# Designing a helical minibinder against a DUF1877 family protein from Bacteroidota

Target, DUF1877 family protein (possibly one domain of it): MSMIGILLRVTAIELEAFRTDSSLLIEKLNNEEEPNLIDIDKAWAGIIFLIDKQTIYDGPDSILFGRRVIDRKQDLGYGPAYYFIPDQVKESNERILRISEEELRNNYDAKAMMEAEVYPEIWEDEEAGFNYLLSFFKKVQSFYAKASSNNEAIITFLN

Starting minibinder, the first working design: RRRSRRRLEMLLFLLRMYFRRLMRALERVESSDDEDDIDDFIEALLNFLAFMAIFMRAMEEED

The predicted pose of the binder on its target:
């Protein structure tokens, strides 16, 4: 049992098409070799905590969970997909491109993360937990950088 | 089924997240004159209600 974070880079034109007809998003996701998709496993909540020292409960916007969804009635496993327009992607990229490994390590706090019930609550082993989150943070960082340089939108969901 | 029950537990976890985000959006409206906070509250409410519907459908499938 797990909730897996998925991120997808799309053009602004594609985003608008998906917002108009969300079945087109399903068709794109059914493409087994989708090159603009990454899987960040169960790291999504932990990454948010390392960036902001906050849980996914604490604010309306994060780099992975915003307030705008593609289609509220579309269930991709654990709810609908969120979207971030190209300007939002550029803002998020500016936020995270400067975050060093040392800053992330300083923000890792096993006790706080377990007390806050940060999914999937495996953070007691600090070395393993931090290395796990760091590896996926680097994937997210690179993904946002690519999307930003291409003036692309990003779609996120849990599966 | 075991997978259905575990999915329901995960959906309940997320439903609590949506409710908490809704309550925080309401607090901002109560403490602010900003119309953007009103729009944020409306979005949070609609997201919560939509996810509630997903959860309730999953509950019906278990029964």
């Amino acid at each position: 049992m797990s909730m897996i974070g998925i991120l997808l880079r799309v053009t602004a034109i594609e985003l608008e098409a998906f917002r108009t007809d969300s079945s087109l998003l399903i068709e794109k996701l059914n493409n087994e070799e989708e090159p603009n998709l990454i899987d960040i496993d169960k790291a999504w909540a932990g990454i948010i905590f390392l960036i902001d020292k906050q849980t996914i409960y604490d604010g309306p916007d994060s780099i992975l969970f915003g307030r705008r969804v593609i289609d509220r009635k579309q269930d991709l496993g654990y709810g609908p997909a969120y979207y971030f327009i190209p300007d939002q992607v550029k803002e998020s990229n500016e936020r995270i491109l400067r975050i060093s490994e040392e800053e992330l390590r300083n923000n890792y706090d096993a006790k706080a993360m377990m007390e806050a019930e940060v999914y999937p609550e495996i953070w007691e082993d600090e070395e393993a937990g931090f290395n796990y989150l760091l590896s996926f943070f680097k994937k997210v960082q690179s993904f946002y950088a690519k999307a930003s340089s291409n003036n692309e939108a990003i779609i996120t969901f849990l599966n | 089924r075991r997978r259905s029950r575990r999915r329901l537990e995960m959906l309940l976890f997320l439903l609590r997240m949506y409710f908490r985000r809704l309550m925080r959006a309401l607090e901002r409206v109560e403490s602010s004159d900003d119309e953007d906070d009103i729009d944020d509250f409306i979005e949070a409410l609609l997201n919560f209600l939509a996810f509630m519907a997903i959860f309730m459908r999953a509950m019906e499938e278990e029964d």

The structures here are computed, and every effect reported is read from a structure prediction model's score for the interface, not from a measurement.

## 1. L14V, R21P, R24M and F51W

The first mutant changes L to V at position 14, R to P at 21 and R to M at 24, all in binder helix 1, and F to W at 51 in helix 2. In the working design, L14 sits against target M3, Y78 and L158. R21 packs on target Y57 and P60 and hydrogen-bonds to the backbone of G59, P60, F65 and G66. R24 pairs with target D58, and F51 rests on target G79.

Flag on this combination: a possible affinity loss, and a large one by prediction. The working design stays as it is. The model settles on no reliable placement for the mutant, so its new contacts can't be read. V is smaller than L and may fill the greasy spot at position 14 less well, but with four substitutions together the cause stays open.

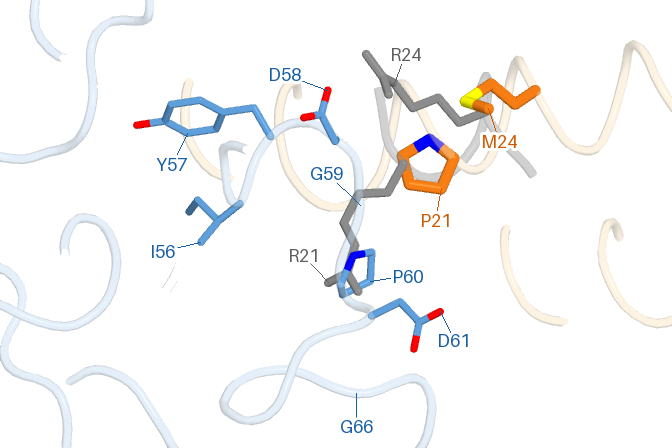
Close-up of R21P and R24M near target Y57, D58, G59 and P60, with the old side chains in gray, the new ones in orange and the target's residues in blue. Here and below, any dashes link polar atoms that lie close in one sampled model; some don't hold up in repeat predictions, and the text doesn't count them.

## 2. M10Y and R24P

This mutant changes M to Y at position 10 and R to P at 24, both in helix 1. M10 packs on target M1, S2, M3 and Y78, while R24 forms a salt bridge with target D58 and hydrogen-bonds to its backbone.

Where these two substitutions are made, the binder's predicted affinity is roughly preserved, and the working design is kept. Y10 still covers target S2, M3 and Y78 and adds Y119. P24 has no lasting contact, but binder R20 now forms a salt bridge with D58 and binder R3 reaches M1. These replacement contacts probably offset what is lost.

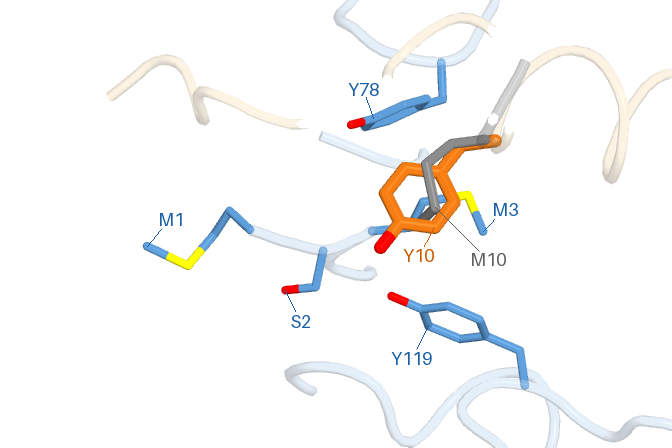
Close-up of M10Y beside target M1, S2, M3, Y78 and Y119.

## 3. E9D and I54P

Here E becomes D at position 9 in helix 1, and I becomes P at 54 in helix 2. E9 has no steady contact with the target; I54 packs on target D75.

The mutant's predicted binding falls far below that of the working design, which is retained. No dependable pose emerges from which to read contacts. Proline can disturb a helix from within, a plausible problem at position 54, although P at 24 was tolerated in the previous mutant.

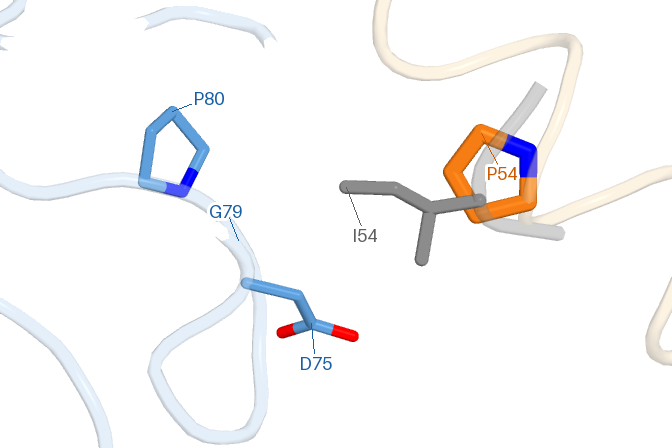
Close-up of I54P near target D75, G79 and P80.

## 4. L11F and L46W

Two leucines are enlarged: L to F at position 11 in helix 1, and L to W at 46 in helix 2. L11 packs on target Y78, and L46 on target R72.

The model expects this mutant to associate much less readily than the working design, which carries on unchanged. Again there is no trustworthy pose. Both new side chains are bulkier than leucine and may not fit the space available, but the pair can't be separated.

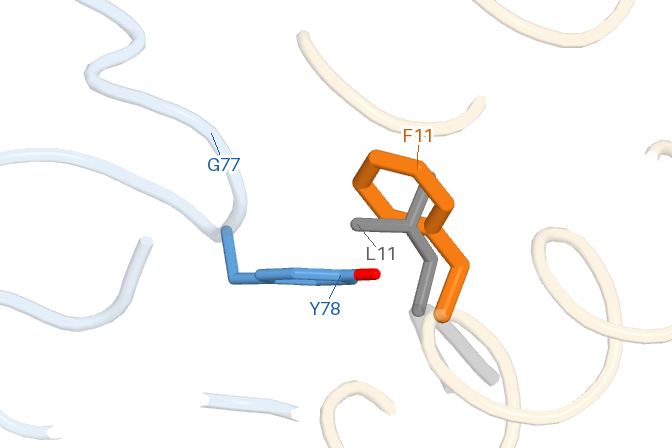
Close-up of L11F near target G77 and Y78.

## 5. R20M and N47W

This mutant changes R to M at position 20 in helix 1 and N to W at 47 in helix 2. R20 packs on target Y57. N47 hydrogen-bonds to target R72 and to the backbone of target R67.

It binds the target worse, probably; the predicted drop is plain, and the working design stands. M20 keeps only a marginal touch on Y57. W47 packs on target V69, P80 and Y82, but the hydrogen bonds of N47 are gone, and binder R21 loses its bonds to the backbone of F65 and G66. Greasy packing at 47 probably doesn't repay the lost polar contacts.

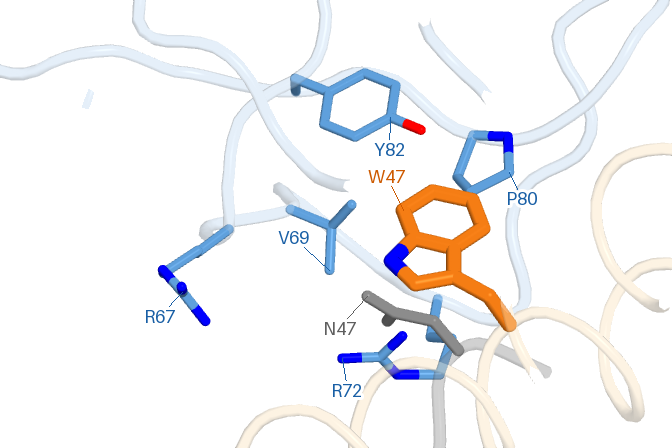
Close-up of N47W among target R67, V69, R72, P80 and Y82.

## 6. D40N and N47Y

Both substitutions are in helix 2: D to N at position 40 and N to Y at 47. D40 forms a salt bridge with target R67, next to the hydrogen bonds that N47 makes with target R67 and R72.

Flag on the pair: a possible affinity loss, predicted to be large. The working design remains. The modelled complex is too uncertain to show what the new residues touch. N40 lacks the negative charge that D40 offers to R67, which may contribute.

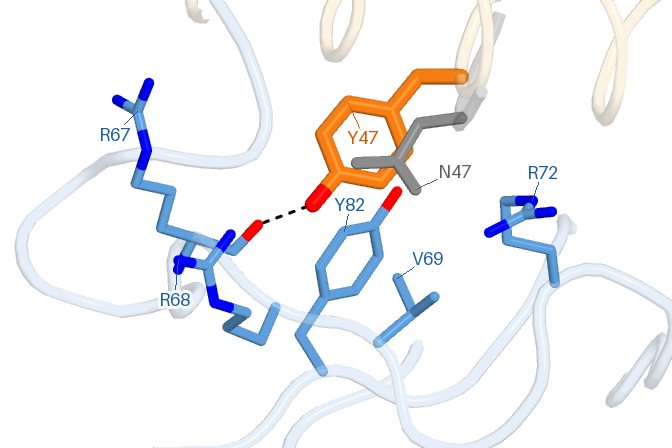
Close-up of N47Y near target R67, R68, V69, R72 and Y82.

## 7. L11F and N47S

L to F at position 11 returns, now joined by N to S at 47. As before, L11 packs on target Y78, and N47 hydrogen-bonds to R72 and the backbone of R67.

Where these substitutions are made, predicted affinity slips a long way, and the working design is unchanged. The model gives no reliable pose. S is polar like N but shorter, so it may not reach the same partners; F11 could equally be at fault.

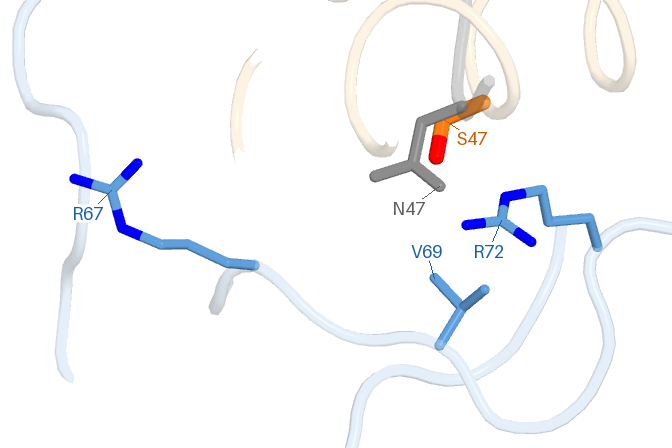
Close-up of N47S near target R67, V69 and R72.

## 8. R28F and E43R

This mutant changes R to F at position 28, near the end of helix 1, and E to R at 43 in helix 2. R28 packs on target P60. E43 forms salt bridges with target R68 and R72.

Its predicted binding parallels that of the working design, which is kept. F28 finds no steady contact. R43 packs on target R67 and R68 although its charge now matches that of its neighbors. Binder R3 gains packing on target M1, but the contacts don't fully explain why losing two salt bridges costs so little.

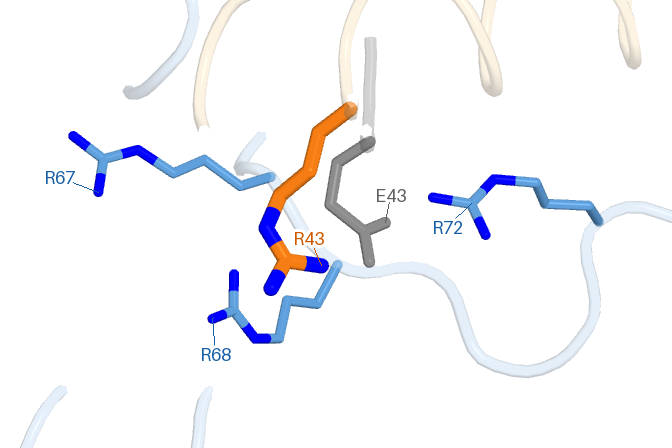
Close-up of E43R facing target R67, R68 and R72.

## 9. E9M and A50E

E becomes M at position 9 in helix 1, and A becomes E at 50 in helix 2. E9 has no steady target contact, and A50 packs on target R72.

This mutant is expected to associate about as readily as the working design, so nothing is carried forward. M9 also stays without a steady contact. E50 packs on target R72 and K73, where its negative charge suits two positive neighbors. Binder R16 and M17 gain packing on target Y57 and F65, while R28 loses P60.

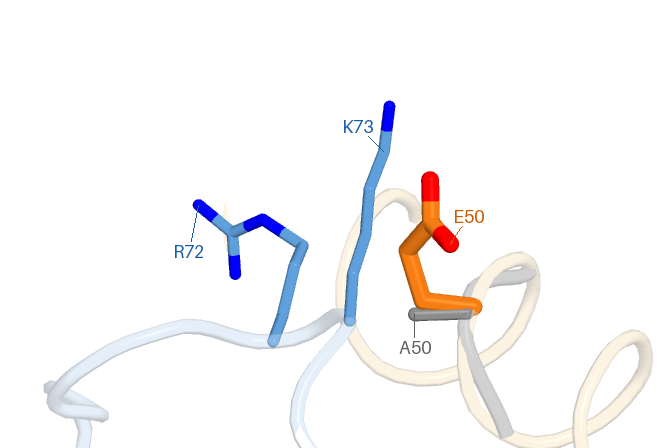
Close-up of A50E near target R72 and K73.

## 10. R20H and D36E

This mutant changes R to H at position 20 in helix 1 and D to E at 36 in helix 2. R20 packs on target Y57; D36 has no steady contact.

It binds the target better, probably, and both substitutions enter the working design. H20 still packs on Y57, and E36 makes only slight contact with target R67. These small changes don't really explain the gain.

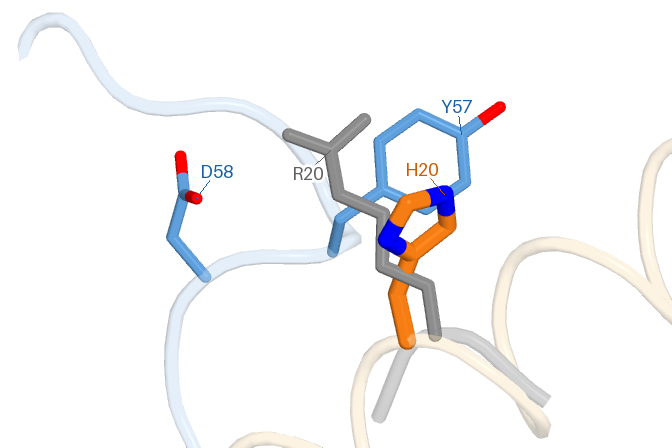
Close-up of R20H near target Y57 and D58.

## 11. M10N and R24H

Now M becomes N at position 10 and R becomes H at 24, both in helix 1. M10 packs on target M1, S2, M3 and Y78, and R24 packs on and forms a salt bridge with target D58.

Flag on this pair: a possible affinity gain, by prediction. Both substitutions are carried forward. N10 hydrogen-bonds to target Y78 and to the backbone of M1 while still packing on M3 and Y78. H24 packs on D58 and hydrogen-bonds to the backbone of Y57, and binder R16 now contacts Y57 too. The added polar contacts likely help, though neither substitution is isolated.

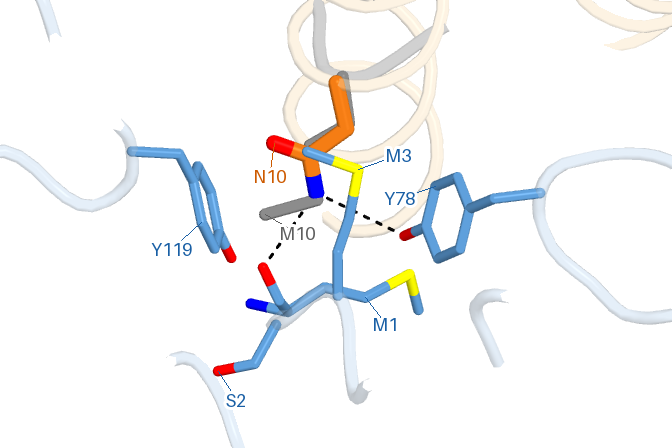
Close-up of M10N beside target M1, S2, M3, Y78 and Y119.

## 12. F13Y, H24W, L45G and I54F

This mutant changes F to Y at position 13 and H to W at 24 in helix 1, with L to G at 45 and I to F at 54 in helix 2. F13 packs on target M3, I56 and Y119; H24 contacts Y57 and D58; L45 touches nothing steadily; I54 packs on D75.

Where these four are made, predicted affinity climbs, and all join the working design. Y13 packs on target W44, I56, Y57 and Y119, and its side chain hydrogen-bonds to the backbone of E117 and Y119. W24 moves onto target P60, G45 remains without contact, and F54 stays on D75. The hydroxyl that Y adds to F probably helps at position 13, but the gain belongs to the group.

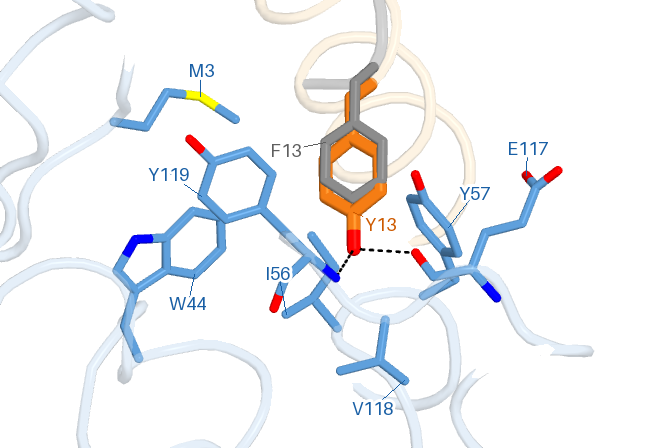
Close-up of F13Y among target W44, I56, Y57, E117 and Y119.

## 13. N47E and F51H

Both substitutions are in helix 2: N to E at position 47 and F to H at 51. N47 packs on target V69 and hydrogen-bonds to R72; F51 packs on target G79.

The mutant's predicted binding falls far short of the working design, which stays in place. E47 only grazes target V69, R72 and Y82, and H51 is similarly loose against Y78, G79 and P80. Binder Y13 also loses its contacts with W44 and Y57. H is more polar than F, which may weaken the packing at 51.

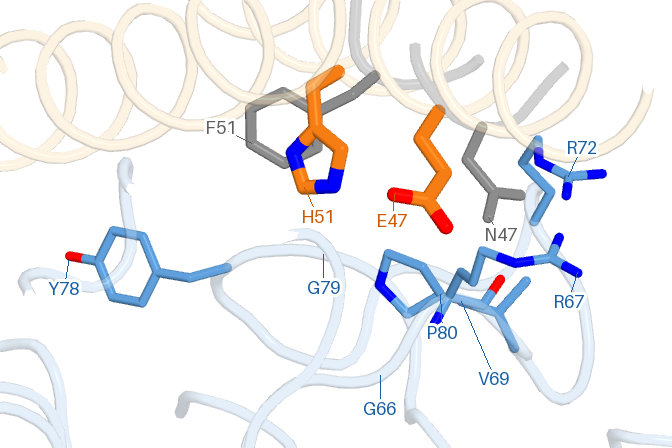
Close-up of N47E and F51H near target R67, V69, R72, G79 and P80.

## 14. R21Y and F54Q

R becomes Y at position 21 in helix 1, and F becomes Q at 54 in helix 2. R21 packs on target P60 and F65 and hydrogen-bonds to the backbone of P60, F65 and G66. F54 packs on target D75.

The model expects this mutant to associate more readily than the working design, and both substitutions are carried forward. Y21 packs on target P60 and R67, giving up the backbone hydrogen bonds. Q54 keeps its packing on D75 and adds a hydrogen bond, a likely benefit of a polar side chain beside an acid.

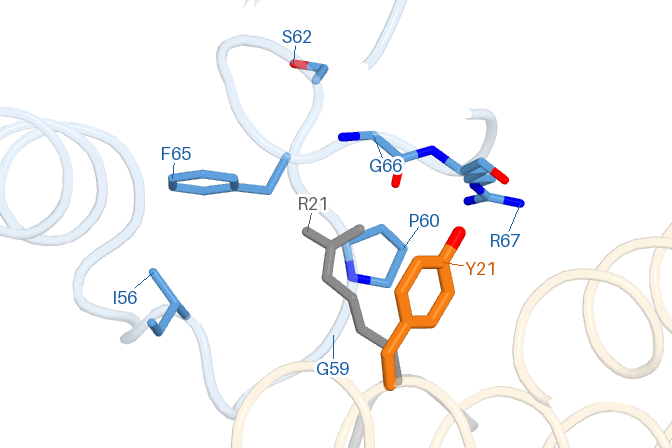
Close-up of R21Y near target P60, F65, G66 and R67.

## 15. R7I, W24F, F51S and Q54G

This mutant changes R to I at position 7 and W to F at 24 in helix 1, and F to S at 51 and Q to G at 54 in helix 2. R7 forms a salt bridge with target D75 and hydrogen-bonds to the backbone of G77. W24 packs on target G59, P60 and R67, F51 on G79, and Q54 contacts D75.

It binds the target much worse, probably, and the working design is retained. I7 packs on target M1 instead, F24 keeps G59 and P60 but not R67, and S51 and G54 have no steady contact. D75 loses both of its polar partners, a likely part of the cost.

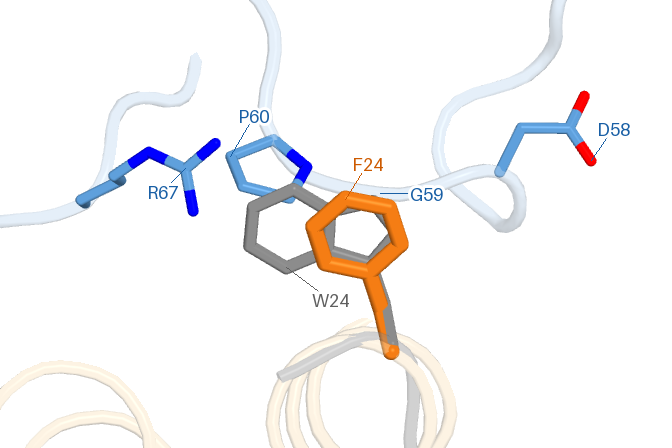
Close-up of W24F near target D58, G59, P60 and R67.

## 16. L14E and D39Y

L becomes E at position 14 in helix 1, and D becomes Y at 39 in helix 2. L14 packs on target M3, Y78 and L158, while D39 makes only passing contact with target R68.

Flag on this pair: a possible affinity loss, again predicted to be large. The working design is unchanged. No reliable pose is available, but a charged side chain is probably a poor match for the largely greasy surroundings of position 14.

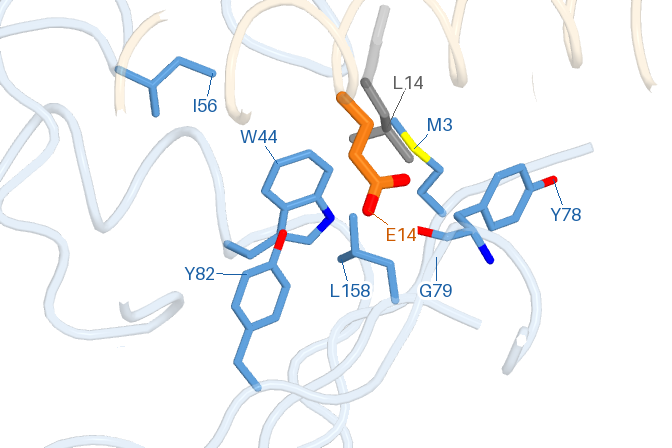
Close-up of L14E near target M3, Y78 and L158.

## 17. R7F, L14Y, R16G and A50V

This mutant changes R to F at position 7, L to Y at 14 and R to G at 16 in helix 1, and A to V at 50 in helix 2. R7 holds target D75 and the backbone of G77; L14 packs on M3, Y78 and L158; R16 packs on Y57 and forms a salt bridge with E117; A50 packs on R72.

Where these four are made, predicted affinity slips badly, and the working design stays. The binder shifts on the target. F7 packs on M1 and Y78, Y14 on F65, Y78 and L158 with a hydrogen bond to Y82, and V50 still on R72, but G16 scarcely meets Y57. The loss of two salt bridges, from R7 and R16, likely matters.

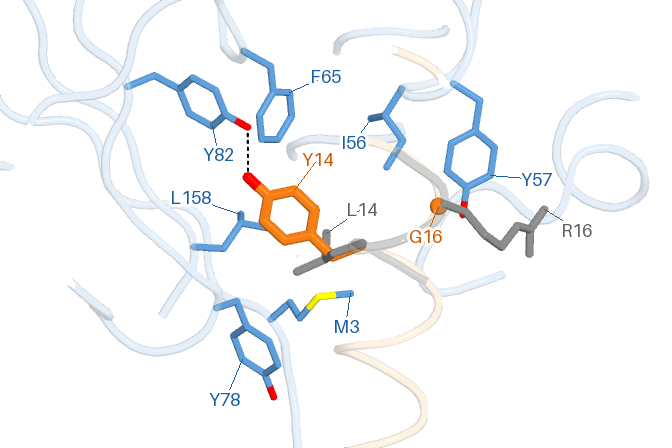
Close-up of L14Y and R16G near target M3, Y57, F65, Y78, Y82 and L158.

## The overall best

The best design is the one formed by R21Y and F54Q on top of the earlier gains. Its predicted binding is far better than that of the starting design.

Best design: RRRSRRRLENLLYLLRMYFHYLMWALERVESSDDEEDIDDFIEAGLNFLAFMAQFMRAMEEED

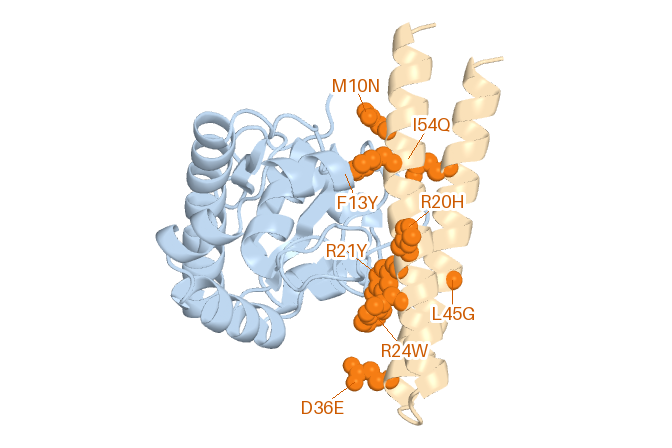
The whole final complex, with the target in pale blue, the binder in pale orange and the side chains that differ from the start as orange spheres.

## What this target wants from a binder

The predictions favor a first helix that lays greasy and aromatic side chains along target M3, Y57, Y78, Y119 and L158, with polar groups at chosen points. Keep L at 14: V, E and Y all appear in mutants with large predicted losses, though always alongside other changes. Keep L at 11 too, since F fares badly in both its pairings. Y at 13 and N at 10 belong to improved groups and combine packing with hydrogen bonds.

Position 24 is forgiving. P is neutral in one pairing, and H and W both sit in improved mutants, so the original salt bridge to target D58 isn't essential. Y at 21 and H at 20 also come with gains.

Charge matters near target D75, where R7 and Q54 make polar contacts; mutants that replace R7 with I or F do much worse. On helix 2, D40 and N47 face target R67 and R72. N47 is best left alone, since W, Y, S and E all accompany losses. Keep F at 51, where W, H and S do no better. Matching acids to the target's arginines is sensible, but the neutral result with R at 43 warns against treating every salt bridge as vital.

Avoid a charge at 14 and, more tentatively, P or G at 54. None of these substitutions was tried alone, so each lesson is a lead to test singly.